# Reading an antibody interface on an FKBP domain, mutation by mutation

The surface this antibody covers is a pocket lined with aromatic and aliphatic side chains, together with the loops and charged residues around its rim. It belongs to the FKBP-type PPIase domain of FK506-binding protein 2 from Emericella nidulans. Every structure and outcome here comes from computation, and none has been tested at the bench.

The target sequence is: GDTVKMHYRGTLAEDGSQFDASYDRGTPFKFKLGAGRVIKGWDEGLLDMCVGEKRTLTIPPEYGYGDRGIGPIPGGATLIFQTELLEIE

The starting antibody Fv is: VH: QVQLVQSGPEVKKPGASVKVSCKASGYTFTSYAISWVRQAPGQGLEWLGWILAHSGRTNYAQKFQGRVTMTTDTSTSTASMELRSLRSDDTAVYYCARLEPVEVEDEPPPSTYVFDPWGQGTLVTVSS VL: DIQMTQSPVSLSASVGDRVTITCRASQSIGKYLNWYQQKPGRAPKLLIYYASNLHTGGPSRFSGRGSETEFSLTISSLQPEDFATYYCQQDYTTPWTFGQGTKLEIK

Computed backbone of the complex, before any changes:
């Protein structure tokens, strides 16, 4: 339920290609955790993180972008997110 | 600054092939996809496909499947697009563009992707 | 394939006018709709993404709205540098497609 600030790097499990990284924008992503504001894999996988913790999530497509995908993320893709919790507000 | 610089104009005959290059600078080339879009004279924009620079994985618009090949050379940070079996209606300006992930408040990141930046365009003229 | 239909195809307007350009998708695309501006002889430039988000550094007189199948781009007070061709583009599903364009000319 807390609002968090995080850095992340997302890659496709299949071939290691990066599809997004907050580090490339230089600004952490801010969202309310556990509130359905992000993909299901994040809301469930990031629970109980401590400030300063880094966590790697392997997210199957049903917890990610499903059969449709988005942009260069193909439908049915398994996603790897490297996350870093910076702040709890 | 992020920049995409394309090869110069080409004049080809029907049946030939053309290869357009797009050199990237100012960012980590292998962290992004490059998309290709064309514009016939006086006409709108048409997407051809994208290539993931890291893996070389492609997605081609069905209309061009079998005639287009997209490649990257990570040592030179260069994307290339080859279009074969040219016809007069392939006359167009061909653009490369970086596929940039963007985030929107209260949406999962990435929320969508945009074309930013674009190369300057390469005119390919196909005439008999 | 998803067809994007823009209206009008061309428009004459004066500096200071309020202008609205519409874009209709042949099926629901949520908010996966971007707007690009293109001046003659130049590459397109991103203006609005995800239906309503102004690209960083873009002029505040531009706004986007809509969802599903109906979208619009509004220029609240037209400036000389806004005379260009505007394209909507869906990125909901491949092949990604553009509207046919709306050419905005000086009256």
């Amino acid at each position: 339920g807390d609002t968090v600030k995080m850095h992340y790097r997302g890659t496709l499990a299949e071939d290691g290609s990066q599809f997004d990284a907050s580090y490339d924008r230089g600004t952490p992503f801010k969202f309310k955790l556990g509130a359905g504001r992000v993909i299901k894999g994040w809301d469930e996988g990031l629970l109980d993180m401590c400030v300063g913790e880094k966590r790697t999530l392997t997210i199957p497509p049903e917890y990610g972008y499903g059969d449709r995908g988005i942009g260069p993320i193909p439908g049915g893709a398994t996603l790897i997110f490297q996350t870093e919790l910076l702040e709890i507000e | 600054q992020v920049q995409l610089v394309q090869s110069g104009p080409e004049v080809k005959k029907p049946g030939a092939s053309v290869k357009v290059s797009c050199k990237a600078s100012g960012y980590t080339f292998t962290s992004y996809a490059i998309s290709w879009v064309r514009q016939a004279p006086g006409q709108g924009l048409e997407w051809l496909g994208w290539i993931l620079a890291h893996s070389g994985r492609t997605n081609y618009a069905q209309k061009f499947q079998g005639r287009v090949t997209m490649t990257t050379d990570t040592s030179t940070s260069t994307a290339s697009m080859e279009l074969r079996s040219l016809r007069s209606d392939d006359t167009a300006v061909y653009y490369c563009a970086r596929l940039e992930p963007v985030e929107v408040e209260d949406e999962p990141p990435p929320s969508t992707y945009v074309f930013d930046p674009w190369g300057q365009g390469t005119l390919v003229t196909v005439s008999s | 394939d998803i067809q994007m239909t823009q209206s009008p195809v061309s428009l004459s307007a004066s500096v200071g006018d309020r202008v609205t350009i519409t874009c209709r998708a042949s099926q629901s695309i949520g908010k996966y709709l971007n707007w690009y501006q293109q001046k003659p002889g130049r590459a397109p430039k991103l203006l609005i993404y995800y239906a309503s988000n102004l690209h960083t550094g873009g002029p505040s007189r531009f706004s986007g709205r809509g969802s599903e199948t109906e979208f619009s781009l509004t220029i609240s007070s037209l400036q000389p540098e806004d005379f260009a061709t505007y394209y909507c583009q869906q990125d909901y599903t491949t092949p990604w497609t553009f509207g046919q364009g709306t050419k905005l000319e000086i009256k």

Numbering runs sequentially along each chain, without an antibody numbering scheme. Antibody residues are marked heavy or light, and all others belong to the target.

At the start, heavy CDR-H3 reaches into the pocket at Tyr8, Phe29, Trp42 and Tyr65. Heavy CDR-H2 lies along the loop from Glu14 to Ser17, and both chains meet the stretch from Arg68 to Pro74. Each candidate is built on the best design so far and compared with it.

## Heavy D106E and light Y92F

What comes of lengthening an acid and removing a hydroxyl? The prediction is essentially unchanged, and the starting design stays. Heavy Glu106 forms the same salt bridge with Arg37 as the aspartate. Light Phe92 still lies against Arg68 and hydrogen bonds to it through the backbone, so neither interaction needs the tyrosine hydroxyl.

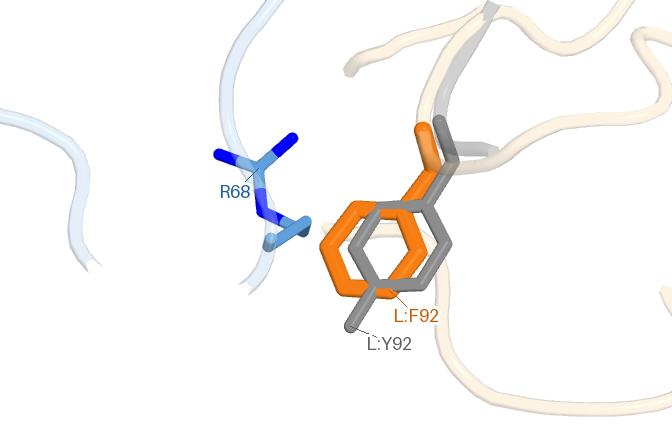
Light Y92F beside Arg68, with the old side chain in gray, the new one in orange and target residues in blue. Dashes in these pictures mark polar contacts in a single prediction; the text follows the consensus of the predictions, so the two can differ.

## Heavy H54P

How does proline fare in CDR-H2? Predicted affinity decreases, and the mutation is dropped. Heavy His54 rests against Gly16 and Ser17, whereas proline makes no lasting contact. Heavy Pro101 also loses its backbone hydrogen bond to Arg25. New links from heavy Ser31 to Gln18 and heavy Arg57 to Asp15 apparently cannot compensate. Proline may be too compact to cover this target loop, or may strain its own.

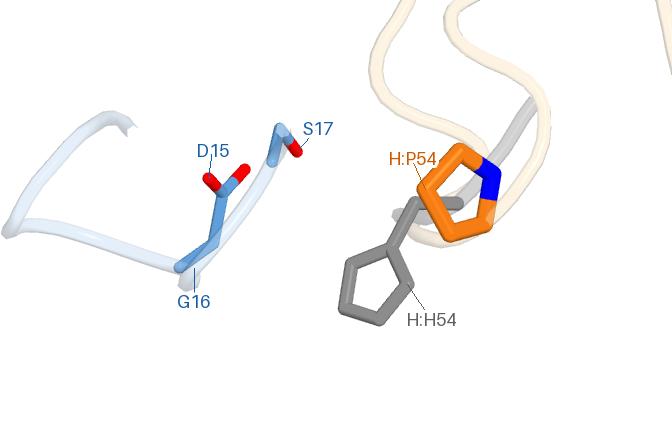
Heavy H54P with Asp15, Gly16 and Ser17.

## Heavy E103Q

What happens when this glutamate becomes a neutral amide? The candidate is predicted to bind better and becomes the best design so far. Heavy Glu103 touches Arg25 and Phe29 and forms a salt bridge with the arginine, while glutamine keeps only the Phe29 contact. The contacts alone do not explain the gain. One possibility is that a neutral group is easier to shield from water beside an aromatic ring.

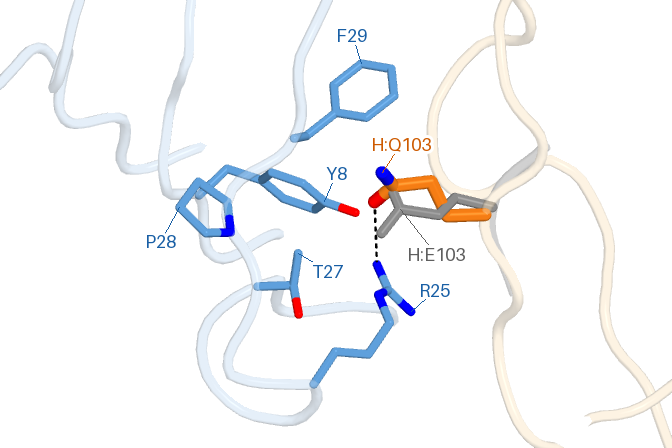
Heavy E103Q with Tyr8, Arg25, Thr27, Pro28 and Phe29.

## Heavy S55I/Q103P

Can two polar side chains give way to nonpolar ones? This candidate underperforms in silico and is set aside. Heavy Ile55 touches Asp15 and Ser17 but cannot hydrogen bond to them as serine does, and heavy Leu52 and His54 lose their hold on that loop. Heavy Pro103 contacts Arg25 and Phe29. Salt bridges appear from heavy Arg57 to Asp15 and heavy Glu105 to Lys30. The loosened CDR-H2 is a plausible cause, though either mutation could contribute.

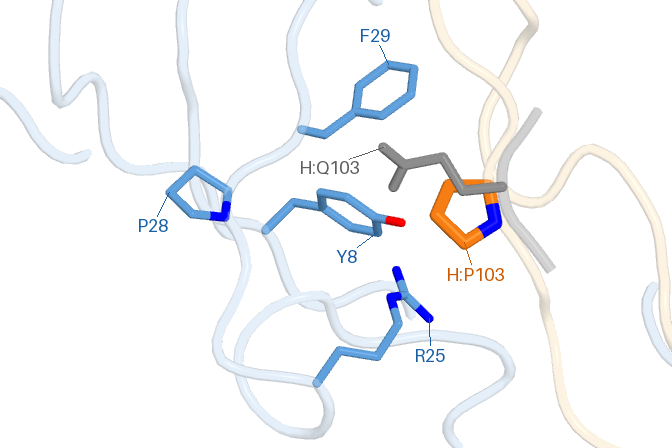
Heavy Q103P with Tyr8, Arg25, Pro28 and Phe29.

## Heavy P110L and light W96T

What about a larger residue at the pocket and a smaller one on the light chain? The pair comes out behind in the prediction and is discarded. Heavy Pro110 lies against Phe19, Asp20 and Tyr65, while leucine reaches Phe29, Trp42 and Phe81 instead. Its backbone hydrogen bond to Tyr65 survives, but that of heavy Pro109 disappears. Light Thr96 gives up the tryptophan's contact with Gly71. The cost could lie at either site.

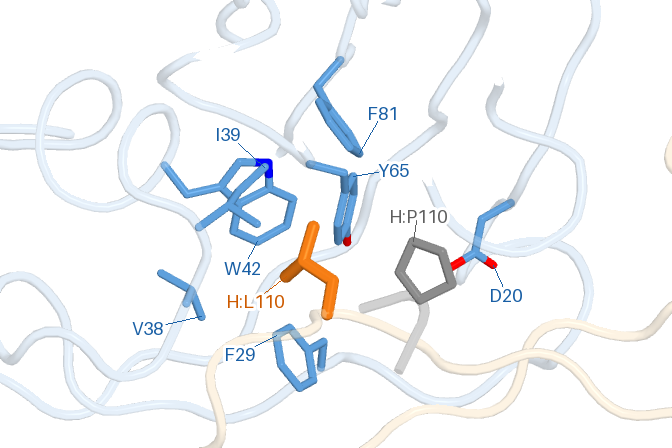
Heavy P110L with Asp20, Phe29, Val38, Ile39, Trp42, Tyr65 and Phe81.

## Heavy A33T/D106N

Does it matter if an alanine grows and an aspartate loses its charge? The prediction hardly moves, so neither mutation is kept. Heavy Thr33 touches Pro72 just as alanine does. Heavy Asn106 replaces the salt bridge to Arg37 with a hydrogen bond and close contact, suggesting that a neutral polar partner can serve this arginine.

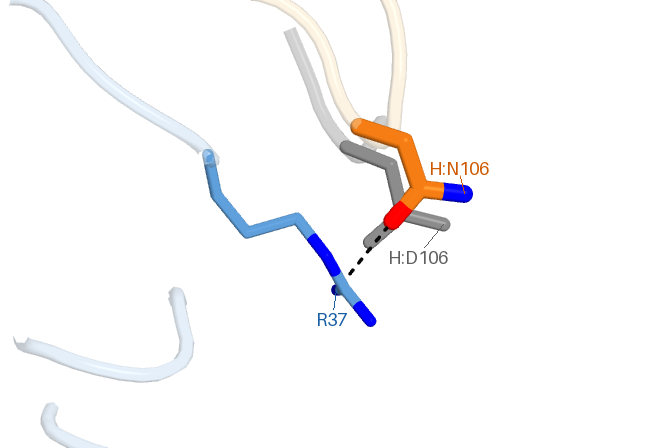
Heavy D106N beside Arg37.

## Heavy S31K/E105D

What do a new lysine and a shorter acid do? Predicted affinity increases, and both mutations are carried forward. Heavy Ser31 only grazes Gln18 and Asp24. Lysine is long enough to lie against both and form a salt bridge with Asp24, although it also approaches the positive Arg9. Heavy residue 105 has no consistent contact before or after, but heavy Pro108 gains Tyr65 and heavy Pro109 gains Val38. The salt bridge is an appealing explanation, yet the shorter acid might help by resettling CDR-H3.

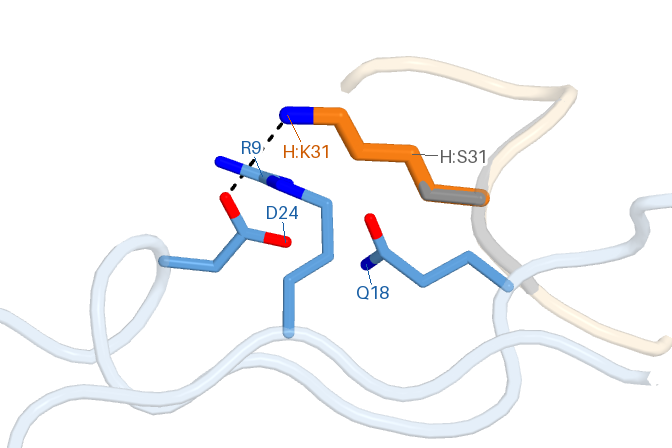
Heavy S31K with Arg9, Gln18 and Asp24.

## Heavy L99V/Y113N

How does the design respond to smaller residues at both ends of CDR-H3? It is predicted to bind far worse, and the pair is rejected. Beforehand, heavy Leu99 touches Pro72, while heavy Tyr113 covers Ile70, Gly71 and Pro72 and hydrogen bonds to the Phe19 backbone. Afterwards the antibody cannot be placed reliably, so there are no new contacts to read. Removing so much nonpolar surface probably takes away an anchor or the support for CDR-H3.

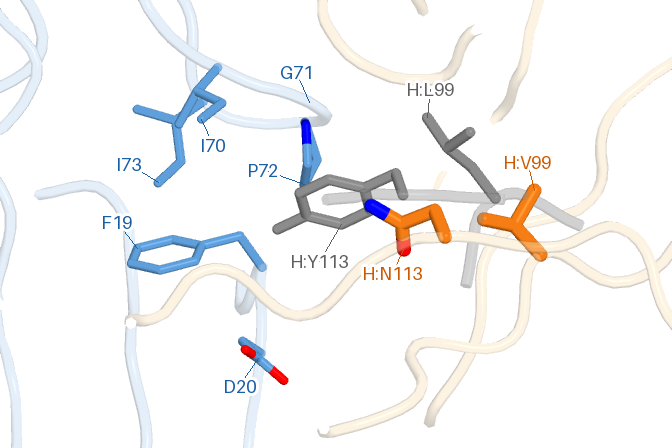
Heavy Y113N/L99V with Phe19, Asp20 and Ile70 through Ile73.

## Heavy P108N

What does asparagine do in place of this proline? It outperforms proline in silico and joins the best design so far. Heavy Asn108 keeps the contacts with Val38, Ile39 and Tyr65 and adds a hydrogen bond to the Ile39 backbone. Heavy Gln103 now touches and hydrogen bonds to Arg25, while heavy Pro110 loses its packing against Tyr65. Even a hydrophobic patch can expose polar backbone, and satisfying it may account for the gain.

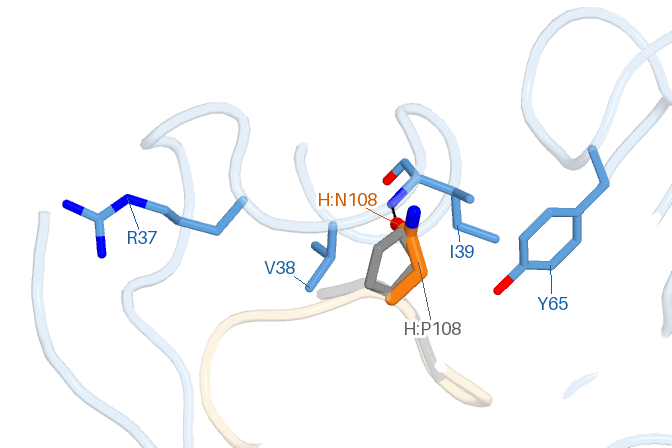
Heavy P108N with Arg37, Val38, Ile39 and Tyr65.

## Heavy V104I/P109S

And if the next proline becomes serine while a valine grows? The result is about level, and the best design so far stands. Heavy residue 104 only brushes Phe29 either way. Heavy Ser109 loses the proline's contacts with Tyr8 and Trp42 but hydrogen bonds to the backbones of Arg37 and Ile39. CDR-H3 also gains bonds to Gly36, Arg37 and Val38 while losing those to Arg25, Lys30 and Lys32. The exchange appears to balance out.

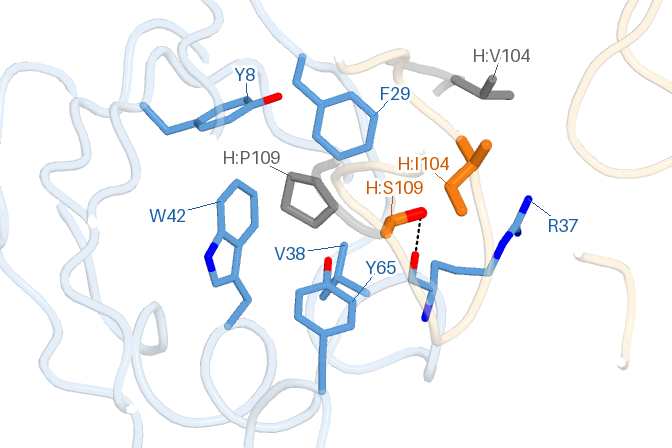
Heavy P109S/V104I with Tyr8, Phe29, Arg37, Val38, Trp42 and Tyr65.

## Heavy Y113W

What does a larger ring change here? Predicted binding stays much the same, and tyrosine remains. Heavy Trp113 preserves the hydrogen bond to the Phe19 backbone and the cover over Ile70 to Pro72, and it adds packing against Phe19 and Ile73. Meanwhile heavy Asp106 loses its bonds to the Lys30 and Lys32 backbones. Either aromatic seems to suit the site.

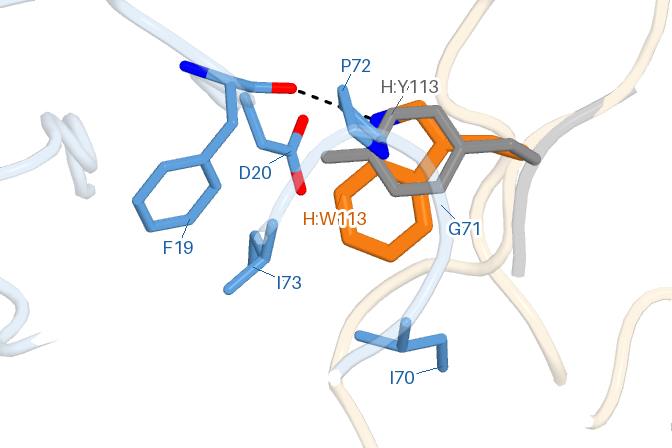
Heavy Y113W with Phe19, Asp20 and Ile70 through Ile73.

## Light Y32F

Does this tyrosine need its hydroxyl? The prediction shows no real difference, and the mutation is not adopted. By this stage light Tyr32 contacts only Ile70. Phenylalanine keeps that contact and also touches Arg68, so the ring appears sufficient.

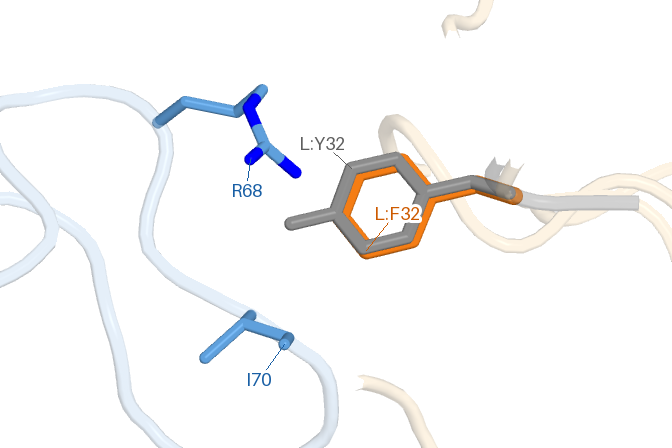
Light Y32F with Arg68 and Ile70.

## Heavy Y32L/E107D

What follows from shrinking two residues at the margin? Predicted affinity decreases, so both revert. Heavy Tyr32 skims Asp24, and leucine loses even that. Heavy Asp107 stays lightly against Arg37 and Val38 but no longer reaches Phe29. These small losses explain little, and the cost may be indirect: heavy Gln103 loses its hydrogen bond to Arg25, and heavy Asp106 its bonds to Lys30 and Lys32, although heavy Asn108 gains one to Tyr65.

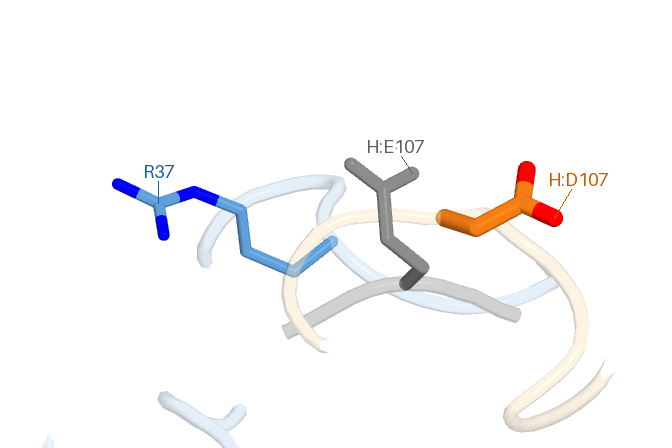
Heavy E107D beside Arg37.

## Light Y92F

How does this mutation behave on its own? It leaves the prediction about where it was and is not retained. Light Phe92 again reproduces the tyrosine's packing and backbone hydrogen bond with Arg68, which supports the idea that the hydroxyl is dispensable.

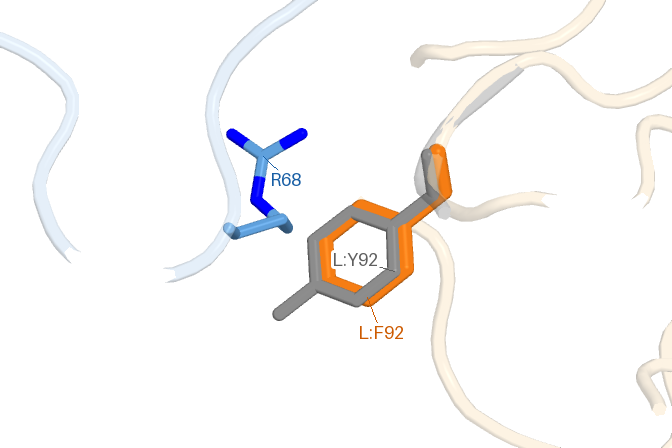
Light Y92F beside Arg68.

## Heavy D106F/E107W

Can aromatics stand in for two neighboring acids? The candidate comes out behind in the prediction and goes no further. Heavy Phe106 lies against Thr3, Lys30 and Phe31 and keeps the backbone bond to Lys30, but gives up the Arg37 salt bridge and the bond to Lys32. Heavy Trp107 makes only glancing contact, and heavy Gln103 switches its hydrogen bond from Arg25 to Tyr8. This basic rim may prefer polar partners, though the two mutations cannot be separated.

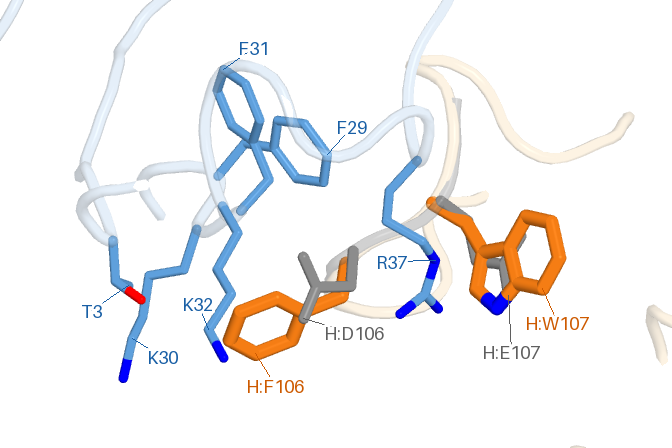
Heavy D106F/E107W with Thr3, Phe29 through Lys32, and Arg37.

## Heavy L52I/N108G

What if a leucine becomes its isomer and the asparagine loses its side chain? The prediction is roughly a tie, and neither mutation is kept. Heavy Ile52 meets Ser17 and Pro72 more loosely than leucine. Heavy Gly108 gives up the packing against Val38, Ile39 and Tyr65, yet still hydrogen bonds to the Ile39 backbone, now through its own. Heavy Pro109 gains Phe81 and heavy Pro110 regains Tyr65, while heavy Gln103 leaves Arg25. The bond to Ile39 may matter more than the side chain.

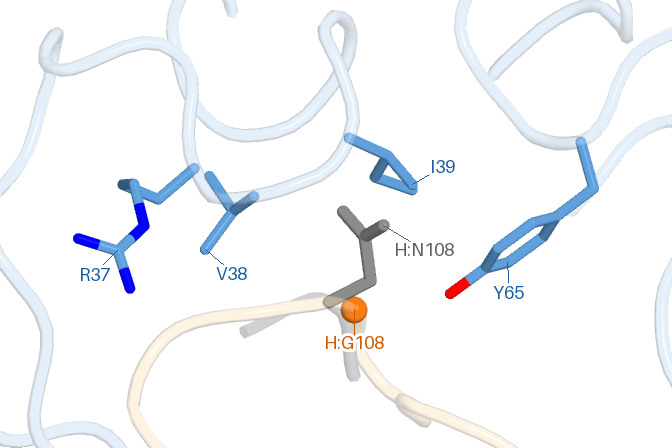
Heavy N108G with Arg37, Val38, Ile39 and Tyr65.

## Heavy K31A/N108E

What is the effect of trimming the lysine and putting an acid at the pocket? The candidate is predicted to bind worse and is left behind. Heavy Ala31 loses the Asp24 salt bridge and scarcely reaches Gln18. Heavy Glu108 still touches Val38, Ile39 and Tyr65, but lacks the hydrogen bond to Ile39 and brings a charge to a nonpolar patch. Heavy Gln103 again trades Arg25 for Tyr8. Either mutation could be responsible.

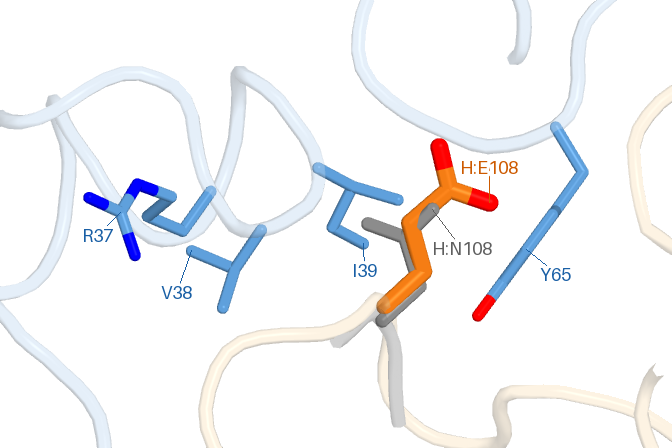
Heavy N108E with Arg37, Val38, Ile39 and Tyr65.

## The design with heavy S31K/E103Q/E105D/P108N

The best design overall carries these four heavy mutations and the original light chain. It is predicted to bind far better than the start, with a confidently modelled interface.

Its sequence is: VH: QVQLVQSGPEVKKPGASVKVSCKASGYTFTKYAISWVRQAPGQGLEWLGWILAHSGRTNYAQKFQGRVTMTTDTSTSTASMELRSLRSDDTAVYYCARLEPVQVDDENPPSTYVFDPWGQGTLVTVSS VL: DIQMTQSPVSLSASVGDRVTITCRASQSIGKYLNWYQQKPGRAPKLLIYYASNLHTGGPSRFSGRGSETEFSLTISSLQPEDFATYYCQQDYTTPWTFGQGTKLEIK

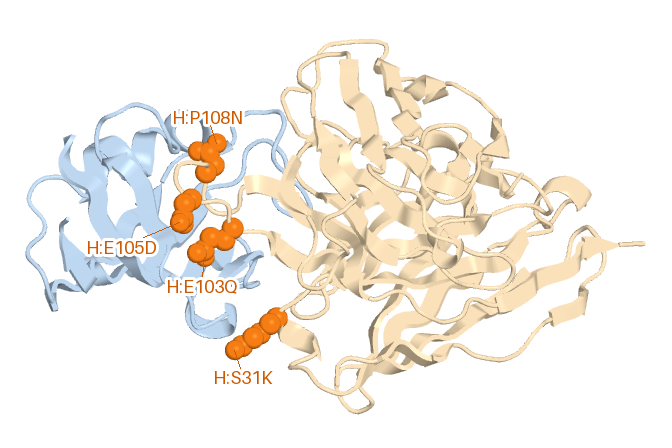
The final complex, with the target in pale blue, the antibody in pale orange and the side chains that differ from the start as orange spheres.

## What this target wants from a binder

At the pocket, the predictions favor compact CDR-H3 residues. Heavy Pro109 and Pro110 meet the aromatic lining and hydrogen bond to Tyr65 through their backbones, with serine tolerated at 109. Heavy 108 does best with a residue that can bond to the Ile39 backbone, such as asparagine. Around Ile70 to Pro72, they favor nonpolar cover from heavy Leu99 and a large aromatic at heavy 113, supported by heavy Trp50 and the rings at light 32, 92 and 96.

On the rim, they favor neutral glutamine at heavy 103, an acid or amide at heavy 106 facing Arg37, and heavy Lys31 facing Asp24, a mutation introduced together with heavy Asp105. Heavy His54 and Ser55 suit the loop from Asp15 to Ser17.

Above all, the predictions warn against shrinking heavy 99 and 113 together. They also disfavor proline at heavy 54. On the less direct evidence of paired mutations, they argue against leucine at heavy 110, glutamate at heavy 108 and bulky aromatics at heavy 106 and 107.